The binder covers a patch of the chemotaxis protein CheW from Bacilli that is built mostly of β-strands, where nonpolar side chains and exposed backbone lie among charged residues. The binder is a nanobody (VHH).

Target sequence: MEDVRKFIVFTLKNQSYGVDVSQVHSIERLQKVTEVPRTASFIKGVIYLRGNTIPVIDLRERLWIGQTDTTDESRFLIVEIKGMQVGLLVDAANEVLDIGAEAIEPPPEMIAGVEARYLEGVAKLKEELLILLDLEHILDMEEVQEVKQAIN

Starting nanobody sequence: QVQLQESGGGLVQPGGSLRLSCAASGFTFSGYAMNWVRQAPGEGREWVSSIYKNDDDTYYADSVKGRFTIARDNVKNTLYLLMDSLKSDDTAVYYCARSIDISPGEIGFFESWGQGTQVTVSS

Numbering runs sequentially along each chain and follows no antibody scheme. All structures, and all verdicts on binding, come from computation rather than measurement.

The starting design meets CheW mainly through its CDR3 loop, which spans target Val24 to Arg29, Ala93 to Val96, and the area around Lys6. Binder positions 53 and 55 belong to CDR2, and the others discussed belong to CDR3. Each mutant is made from and compared with the baseline, the best design so far, and its substitutions are carried forward only where stated.

## Asp55 to Trp, Ser112 to Trp

Binder Asp55 grazes target Arg50, and binder Ser112 only just reaches target Lys6. With both replaced by Trp, computed binding is about unchanged, and the starting design remains the baseline. Trp112 rests against Lys6, while Trp55 finds no lasting partner. Extra bulk at these peripheral positions appears to bring no net benefit.

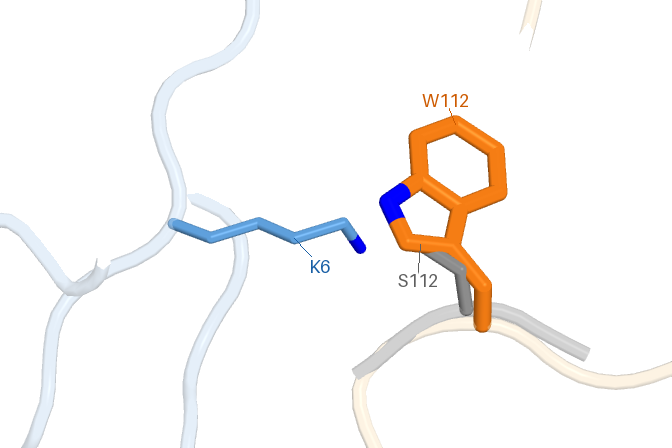
Ser112 to Trp beside target Lys6, with the old side chain gray, the new one orange and the target blue. In every panel, a dashed line is a polar contact in that particular model; only those that persist from model to model count as bonds in the text.

## Ile102 to Glu, Ser103 to Glu

This mutant puts Glu in place of both Ile102, which lies against target Ile27, and Ser103, which hydrogen-bonds to target Arg29. Computed binding goes down, and the complex cannot be modelled reliably. Although Arg29 could pair with an acid, adjacent carboxylates may be costly to desolvate beside the nonpolar Ile27.

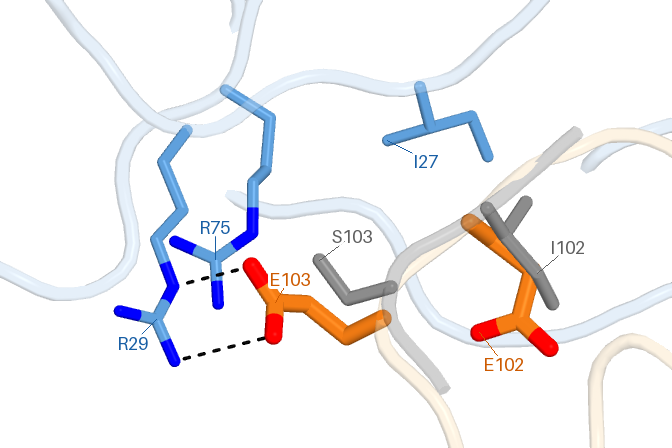
Ile102 to Glu and Ser103 to Glu, with target Ile27, Arg29 and Arg75.

## Ile100 to Thr

Binder Ile100 sits against target Val24, Ser26 and Ile27. Changing it alone to Thr sends computed binding down and leaves the binder's placement uncertain. Thr keeps the β-branch but is shorter and carries a hydroxyl, which suggests that this spot needs the larger hydrocarbon surface of Ile.

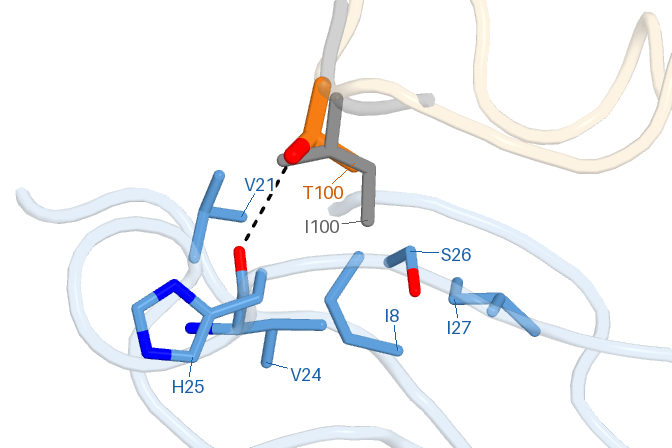
Ile100 to Thr among target Val21, Val24, Ser26 and Ile27.

## Asp55 to Ser, Glu111 to Arg

Asp55, at the fringe of target Arg50, becomes Ser. Glu111, which makes a backbone hydrogen bond to target Lys6 and touches both Lys6 and Val21, becomes Arg. Computed binding goes down, with no dependable structure. Repulsion between Arg111 and target Lys6 is a plausible cause, though the two substitutions are not separated.

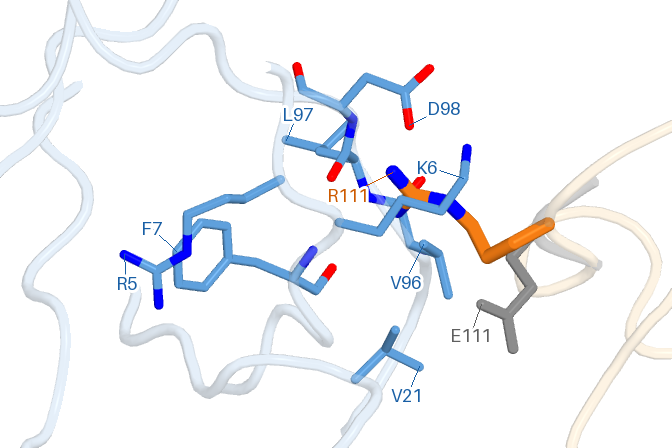
Glu111 to Arg, laid onto the baseline pose near target Lys6, Val21 and Val96.

## Phe109 to Ser

Binder Phe109 reaches across target Ile8, Ile27 and the strand from Ala93 to Val96. When Ser alone replaces it, computed binding goes down. No trustworthy pose emerges, but a small polar side chain would probably leave this largely nonpolar surface uncovered.

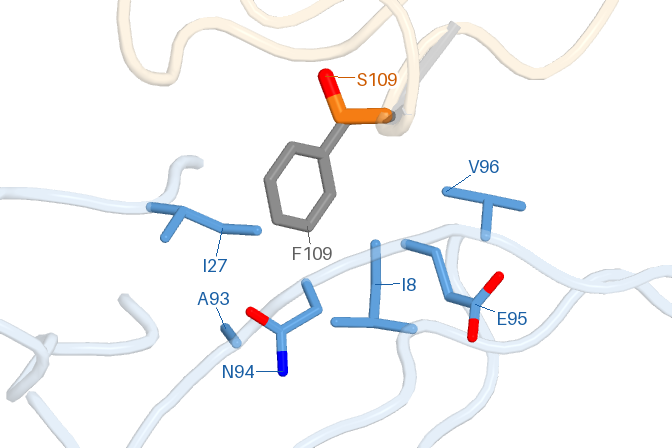
Phe109 to Ser, overlaid on the baseline pose with target Ile8, Ile27 and Ala93 to Val96.

## Lys53 to Leu, Phe109 to Gln

Leu replaces Lys53, which hydrogen-bonds to the backbone of target His25, and Gln replaces Phe109 between target Ile27 and Val96. The pair brings computed binding down, and the new contacts are unresolved. Either could be responsible, since the Leu side chain cannot donate a hydrogen bond and Gln brings an amide to a hydrophobic site.

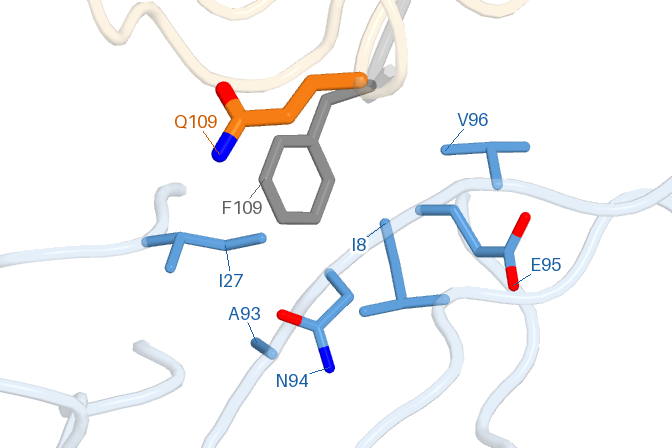
Phe109 to Gln, placed on the baseline pose beside target Ile8, Ile27 and Val96.

## Gly108 to Val, Phe109 to Met

Gly108, whose backbone hydrogen-bonds to that of target Val96, becomes Val, while Phe109, lying along the same target strand, becomes Met. Computed binding goes down, and no clear binding mode is found. Met remains hydrophobic, so the cost may lie in its flexibility or in a branched Val disturbing the backbone pairing.

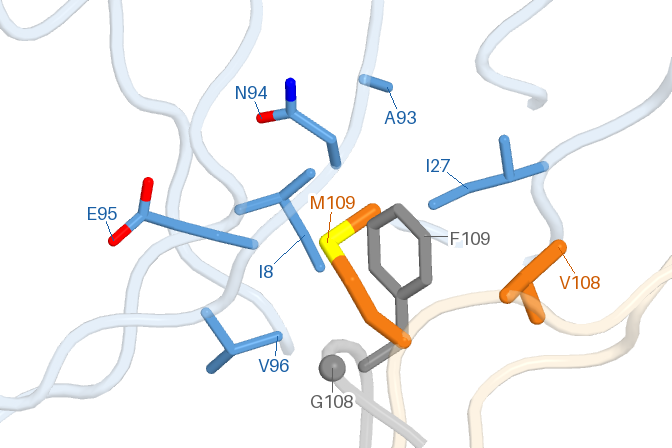
Gly108 to Val and Phe109 to Met, with target Ile27 and Ala93 to Val96.

## Phe109 to Tyr, Ser112 to Trp

Tyr adds a hydroxyl to the Phe109 ring that contacts target Ile8 and Ile27, and Trp replaces Ser112 at the edge of target Lys6. Here computed binding goes down, without a reliable pose. Trp112 is tolerated in the earlier pairing with Trp55, so suspicion falls on the hydroxyl, which may lack room or a polar partner.

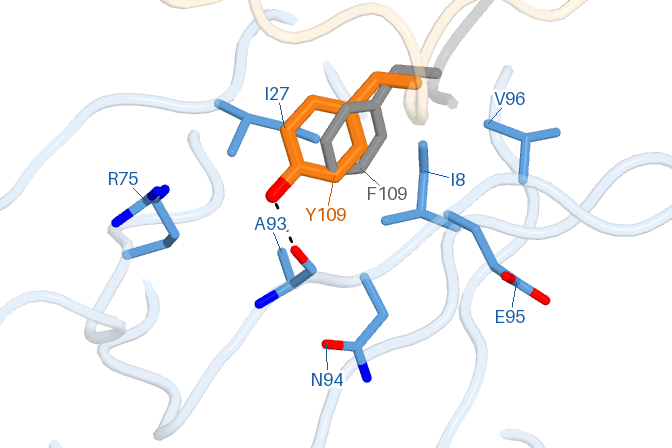
Phe109 to Tyr near target Ile8, Ile27, Arg75 and Val96.

## Glu106 to Asp, Gly108 to Pro

Glu106, salt-bridged to target Arg29, is shortened to Asp, and Gly108, paired with the backbone of target Val96, becomes Pro. Computed binding goes down, and the interface is poorly defined. Pro has no backbone NH and restricts loop shape, so it may spoil the pairing, while Asp may fall short of Arg29.

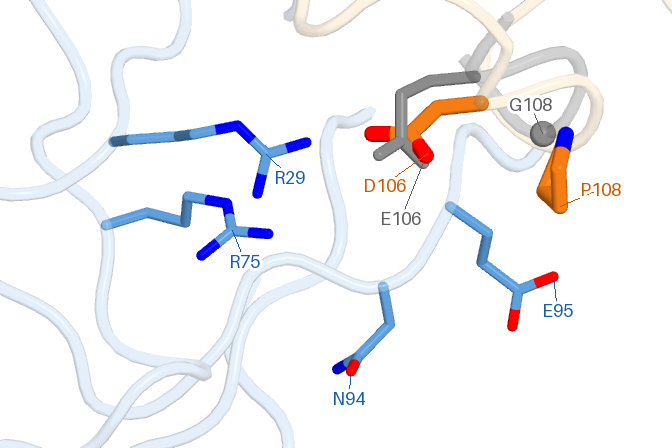
Glu106 to Asp and Gly108 to Pro, with target Arg29, Arg75, Asn94 and Glu95.

## Gly108 to Lys, Phe109 to His

Lys and His replace Gly108 and Phe109, which together engage the target strand from Ala93 to Val96. Computed binding holds about level, and the baseline stays. Lys108 hydrogen-bonds to the backbone of target Ala93. His109 touches target Ile27, Ala93 and Asn94 and hydrogen-bonds to the Asn94 backbone. Elsewhere, binder Glu106 gains packing against target Arg29, and binder Ile102 leaves target Ile27. The new polar bonds may offset the lost contacts with Val96 and Ile8.

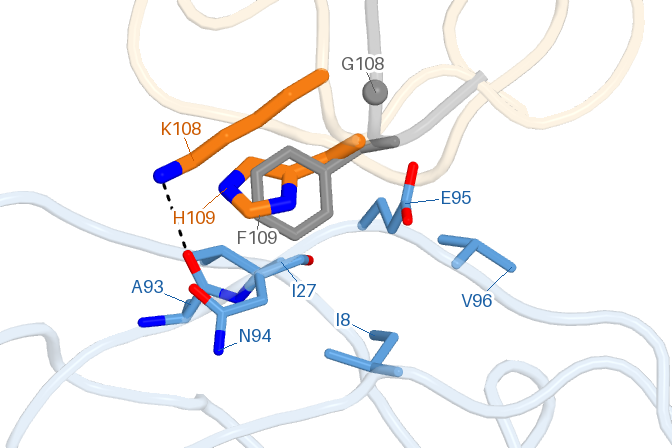
Gly108 to Lys and Phe109 to His, facing target Ile27 and Ala93 to Val96.

## Lys53 to Tyr

The only substitution is Tyr for Lys53, the hydrogen-bond partner of the target His25 backbone. Computed binding goes down. The model offers no firm contacts, but a rigid aromatic ring may fit poorly where the slender, flexible Lys is accommodated.

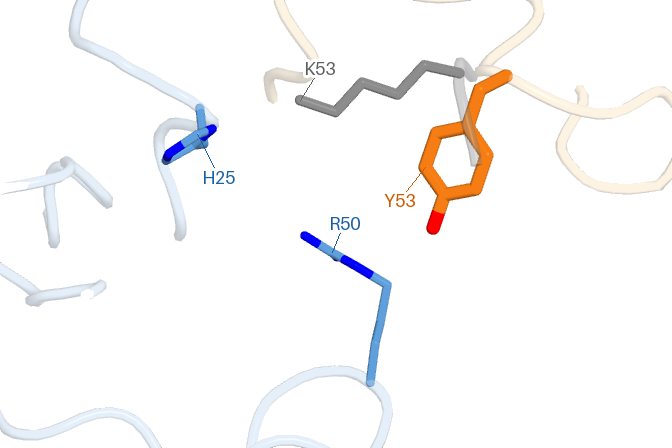
Lys53 to Tyr near target His25 and Arg50.

## Phe109 to Lys, Ser112 to Gln

Phe109, which covers target Ile8, Ile27 and Val96, becomes Lys, and Ser112, in marginal contact with target Lys6, becomes Gln. Together they take computed binding down and leave the docking uncertain. Burying a charge among nonpolar target residues seems a likelier penalty than the peripheral change at 112.

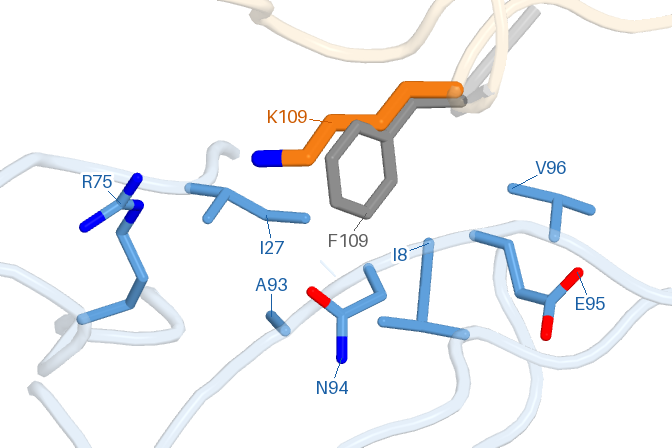
Phe109 to Lys, superposed on the baseline pose with target Ile8, Ile27, Arg75 and Val96.

## Asp55 to Gly, Glu111 to Asp

Gly replaces Asp55, which brushes target Arg50, and Asp replaces Glu111, which lies against target Lys6 and Val21. There is little change in computed binding, and neither substitution is kept here. Gly55 has no stable contact. Asp111 retains the backbone hydrogen bond and packing with Lys6 and touches target Val96 instead of Val21, so the shorter acid appears to do much the same job.

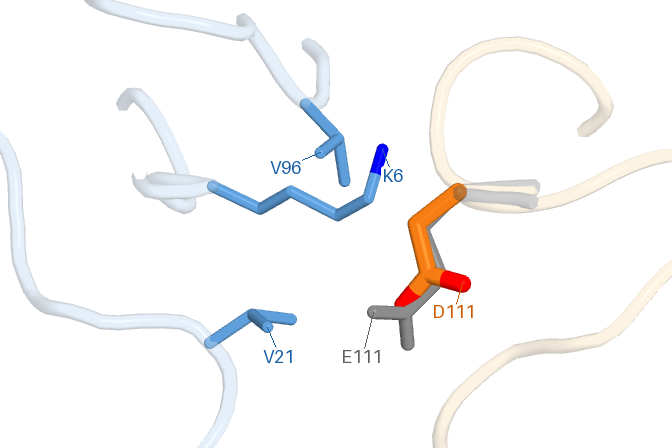
Glu111 to Asp with target Lys6, Val21 and Val96.

## Phe109 to Leu

Leu alone replaces Phe109, whose ring meets target Ile8, Ile27 and Ala93 to Val96. Computed binding goes up, and this mutant becomes the baseline. Leu109 keeps these contacts except the one with Ile8, so aromaticity is evidently dispensable. The contacts do not explain the gain, although a compact, branched hydrocarbon may settle more easily against the strands.

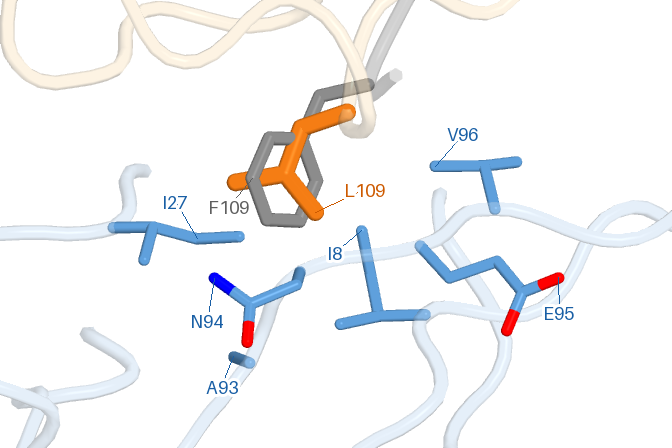
Phe109 to Leu among target Ile8, Ile27 and Ala93 to Val96.

## Ile100 to Tyr, Ser103 to Gln

In the new baseline, Ile100 touches target Val21, Val24, Ser26 and Ile27, while Ser103 hydrogen-bonds to the backbones of target Ile27 and Arg29 and leans on Arg29. With Tyr at 100 and Gln at 103, computed binding goes down sharply, and no credible pose remains. Tyr is probably too bulky for the closely surrounded Ile100 site, although this mutant does not isolate it.

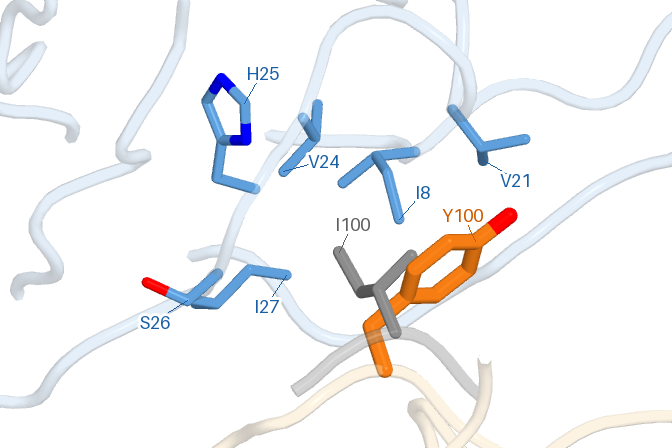
Ile100 to Tyr among target Val21, Val24, Ser26 and Ile27.

## Ser103 to Gln, Glu111 to Asp

Gln again replaces Ser103 beside target Ile27 and Arg29, now with Asp for Glu111, which contacts target Lys6 and Val96. Computed binding goes up, and both substitutions join Leu109 in the baseline. Gln103 lies against Arg29 without the hydrogen bonds of Ser, and Asp111 preserves the contacts of Glu. Binder Lys53 regains its bond to target His25, while binder Pro104 loses a backbone bond to Arg29. These exchanges give no clear reason for the gain, but tolerance of Gln103 points further to Tyr100 as the previous mutant's problem.

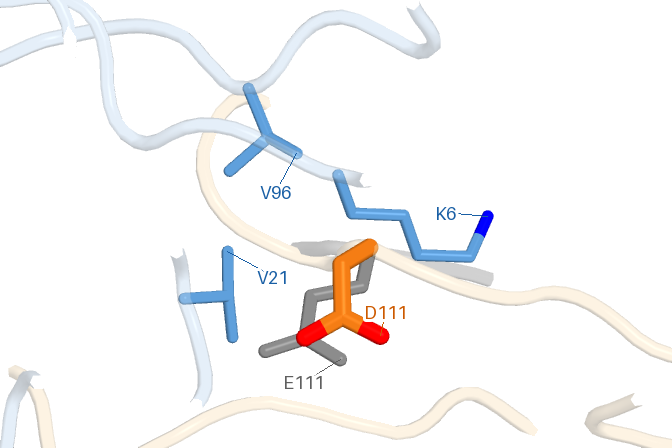
Glu111 to Asp beside target Lys6, Val21 and Val96.

## Lys53 to His, Arg98 to Leu

Lys53, bonded to the backbone of target His25, becomes His, and Arg98, which skims target Lys6 and Val21, becomes Leu. Computed binding goes down by a large margin, and the binder cannot be placed with confidence. Like Tyr, His may be an awkward ring at 53. Alternatively, Arg98 may support the shape of CDR3 from its base.

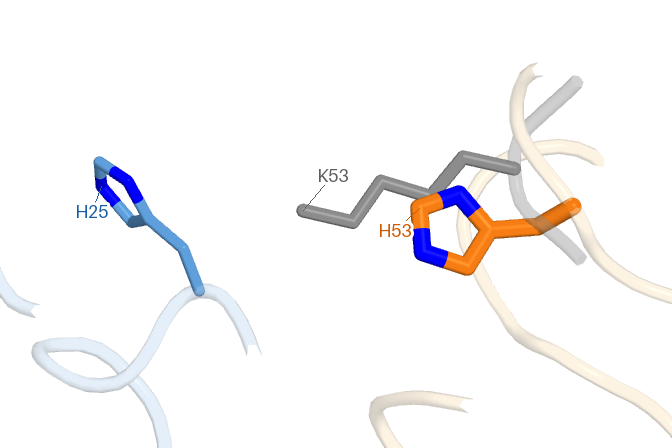
Lys53 to His next to target His25.

## Asp55 to Gly, Gln103 to Pro

Asp55, now without a persistent target contact, becomes Gly, and Gln103, resting on target Arg29, becomes Pro. Computed binding goes up, and both are carried forward. Pro103 touches target Ile27 as well as Arg29, Gly55 remains unengaged, and binder Lys53 loses its bond to target His25. Pro may help by adding nonpolar contact and stiffening the loop, though a contribution from Gly55 cannot be excluded.

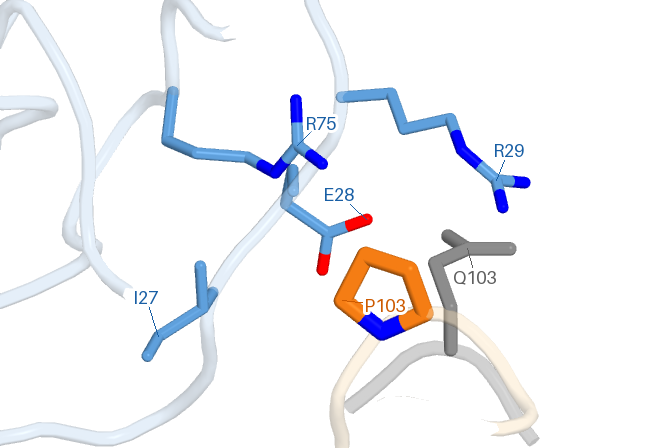
Gln103 to Pro with target Ile27, Glu28, Arg29 and Arg75.

## The resulting design and the preferences of CheW

The last mutant is the best overall, with computed binding far above that of the start. It carries Asp55 to Gly, Ser103 to Pro, Phe109 to Leu and Glu111 to Asp, and its interface is modelled with confidence.

Final nanobody sequence: QVQLQESGGGLVQPGGSLRLSCAASGFTFSGYAMNWVRQAPGEGREWVSSIYKNGDDTYYADSVKGRFTIARDNVKNTLYLLMDSLKSDDTAVYYCARSIDIPPGEIGLFDSWGQGTQVTVSS

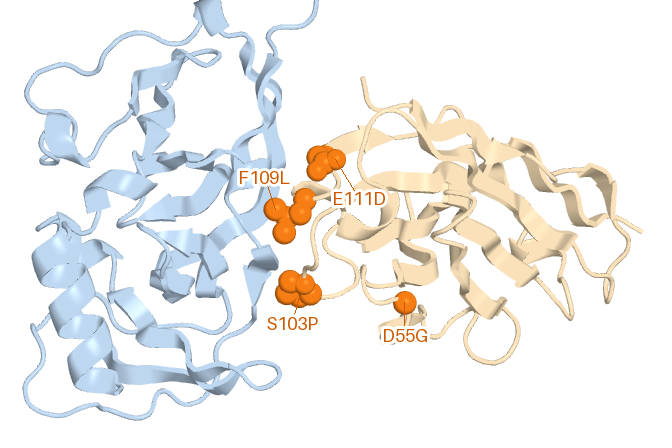
The final complex, with CheW pale blue, the nanobody pale orange and side chains that differ from the start as orange spheres.

The predictions favor a CDR3 that pairs with the backbone of both target stretches, through binder Asp101 to target Ile27 and binder Gly108 to target Val96. Between these anchors, they favor moderately sized nonpolar side chains gathered around target Ile27: Ile at 100 and 102, Pro at 103 and Leu at 109. His at 109, together with Lys108, only matches the original Phe and Gly. Acids suit the rim, where binder Glu106 pairs with a target arginine (Arg75 in the final model) and binder Asp111 sits against target Lys6.

The predictions disfavor Thr at 100, Ser at 109 and Tyr at 53, where Lys is best retained even though its hydrogen bond is dispensable. With less certainty, because the evidence comes from paired substitutions, they also argue against a large ring at 100, acids at 102 and 103, Val or Pro at 108, Tyr, Gln, Met or Lys at 109, a positive charge at 111 and loss of Arg98. Added bulk at the peripheral positions 55 and 112 brings no predicted advantage.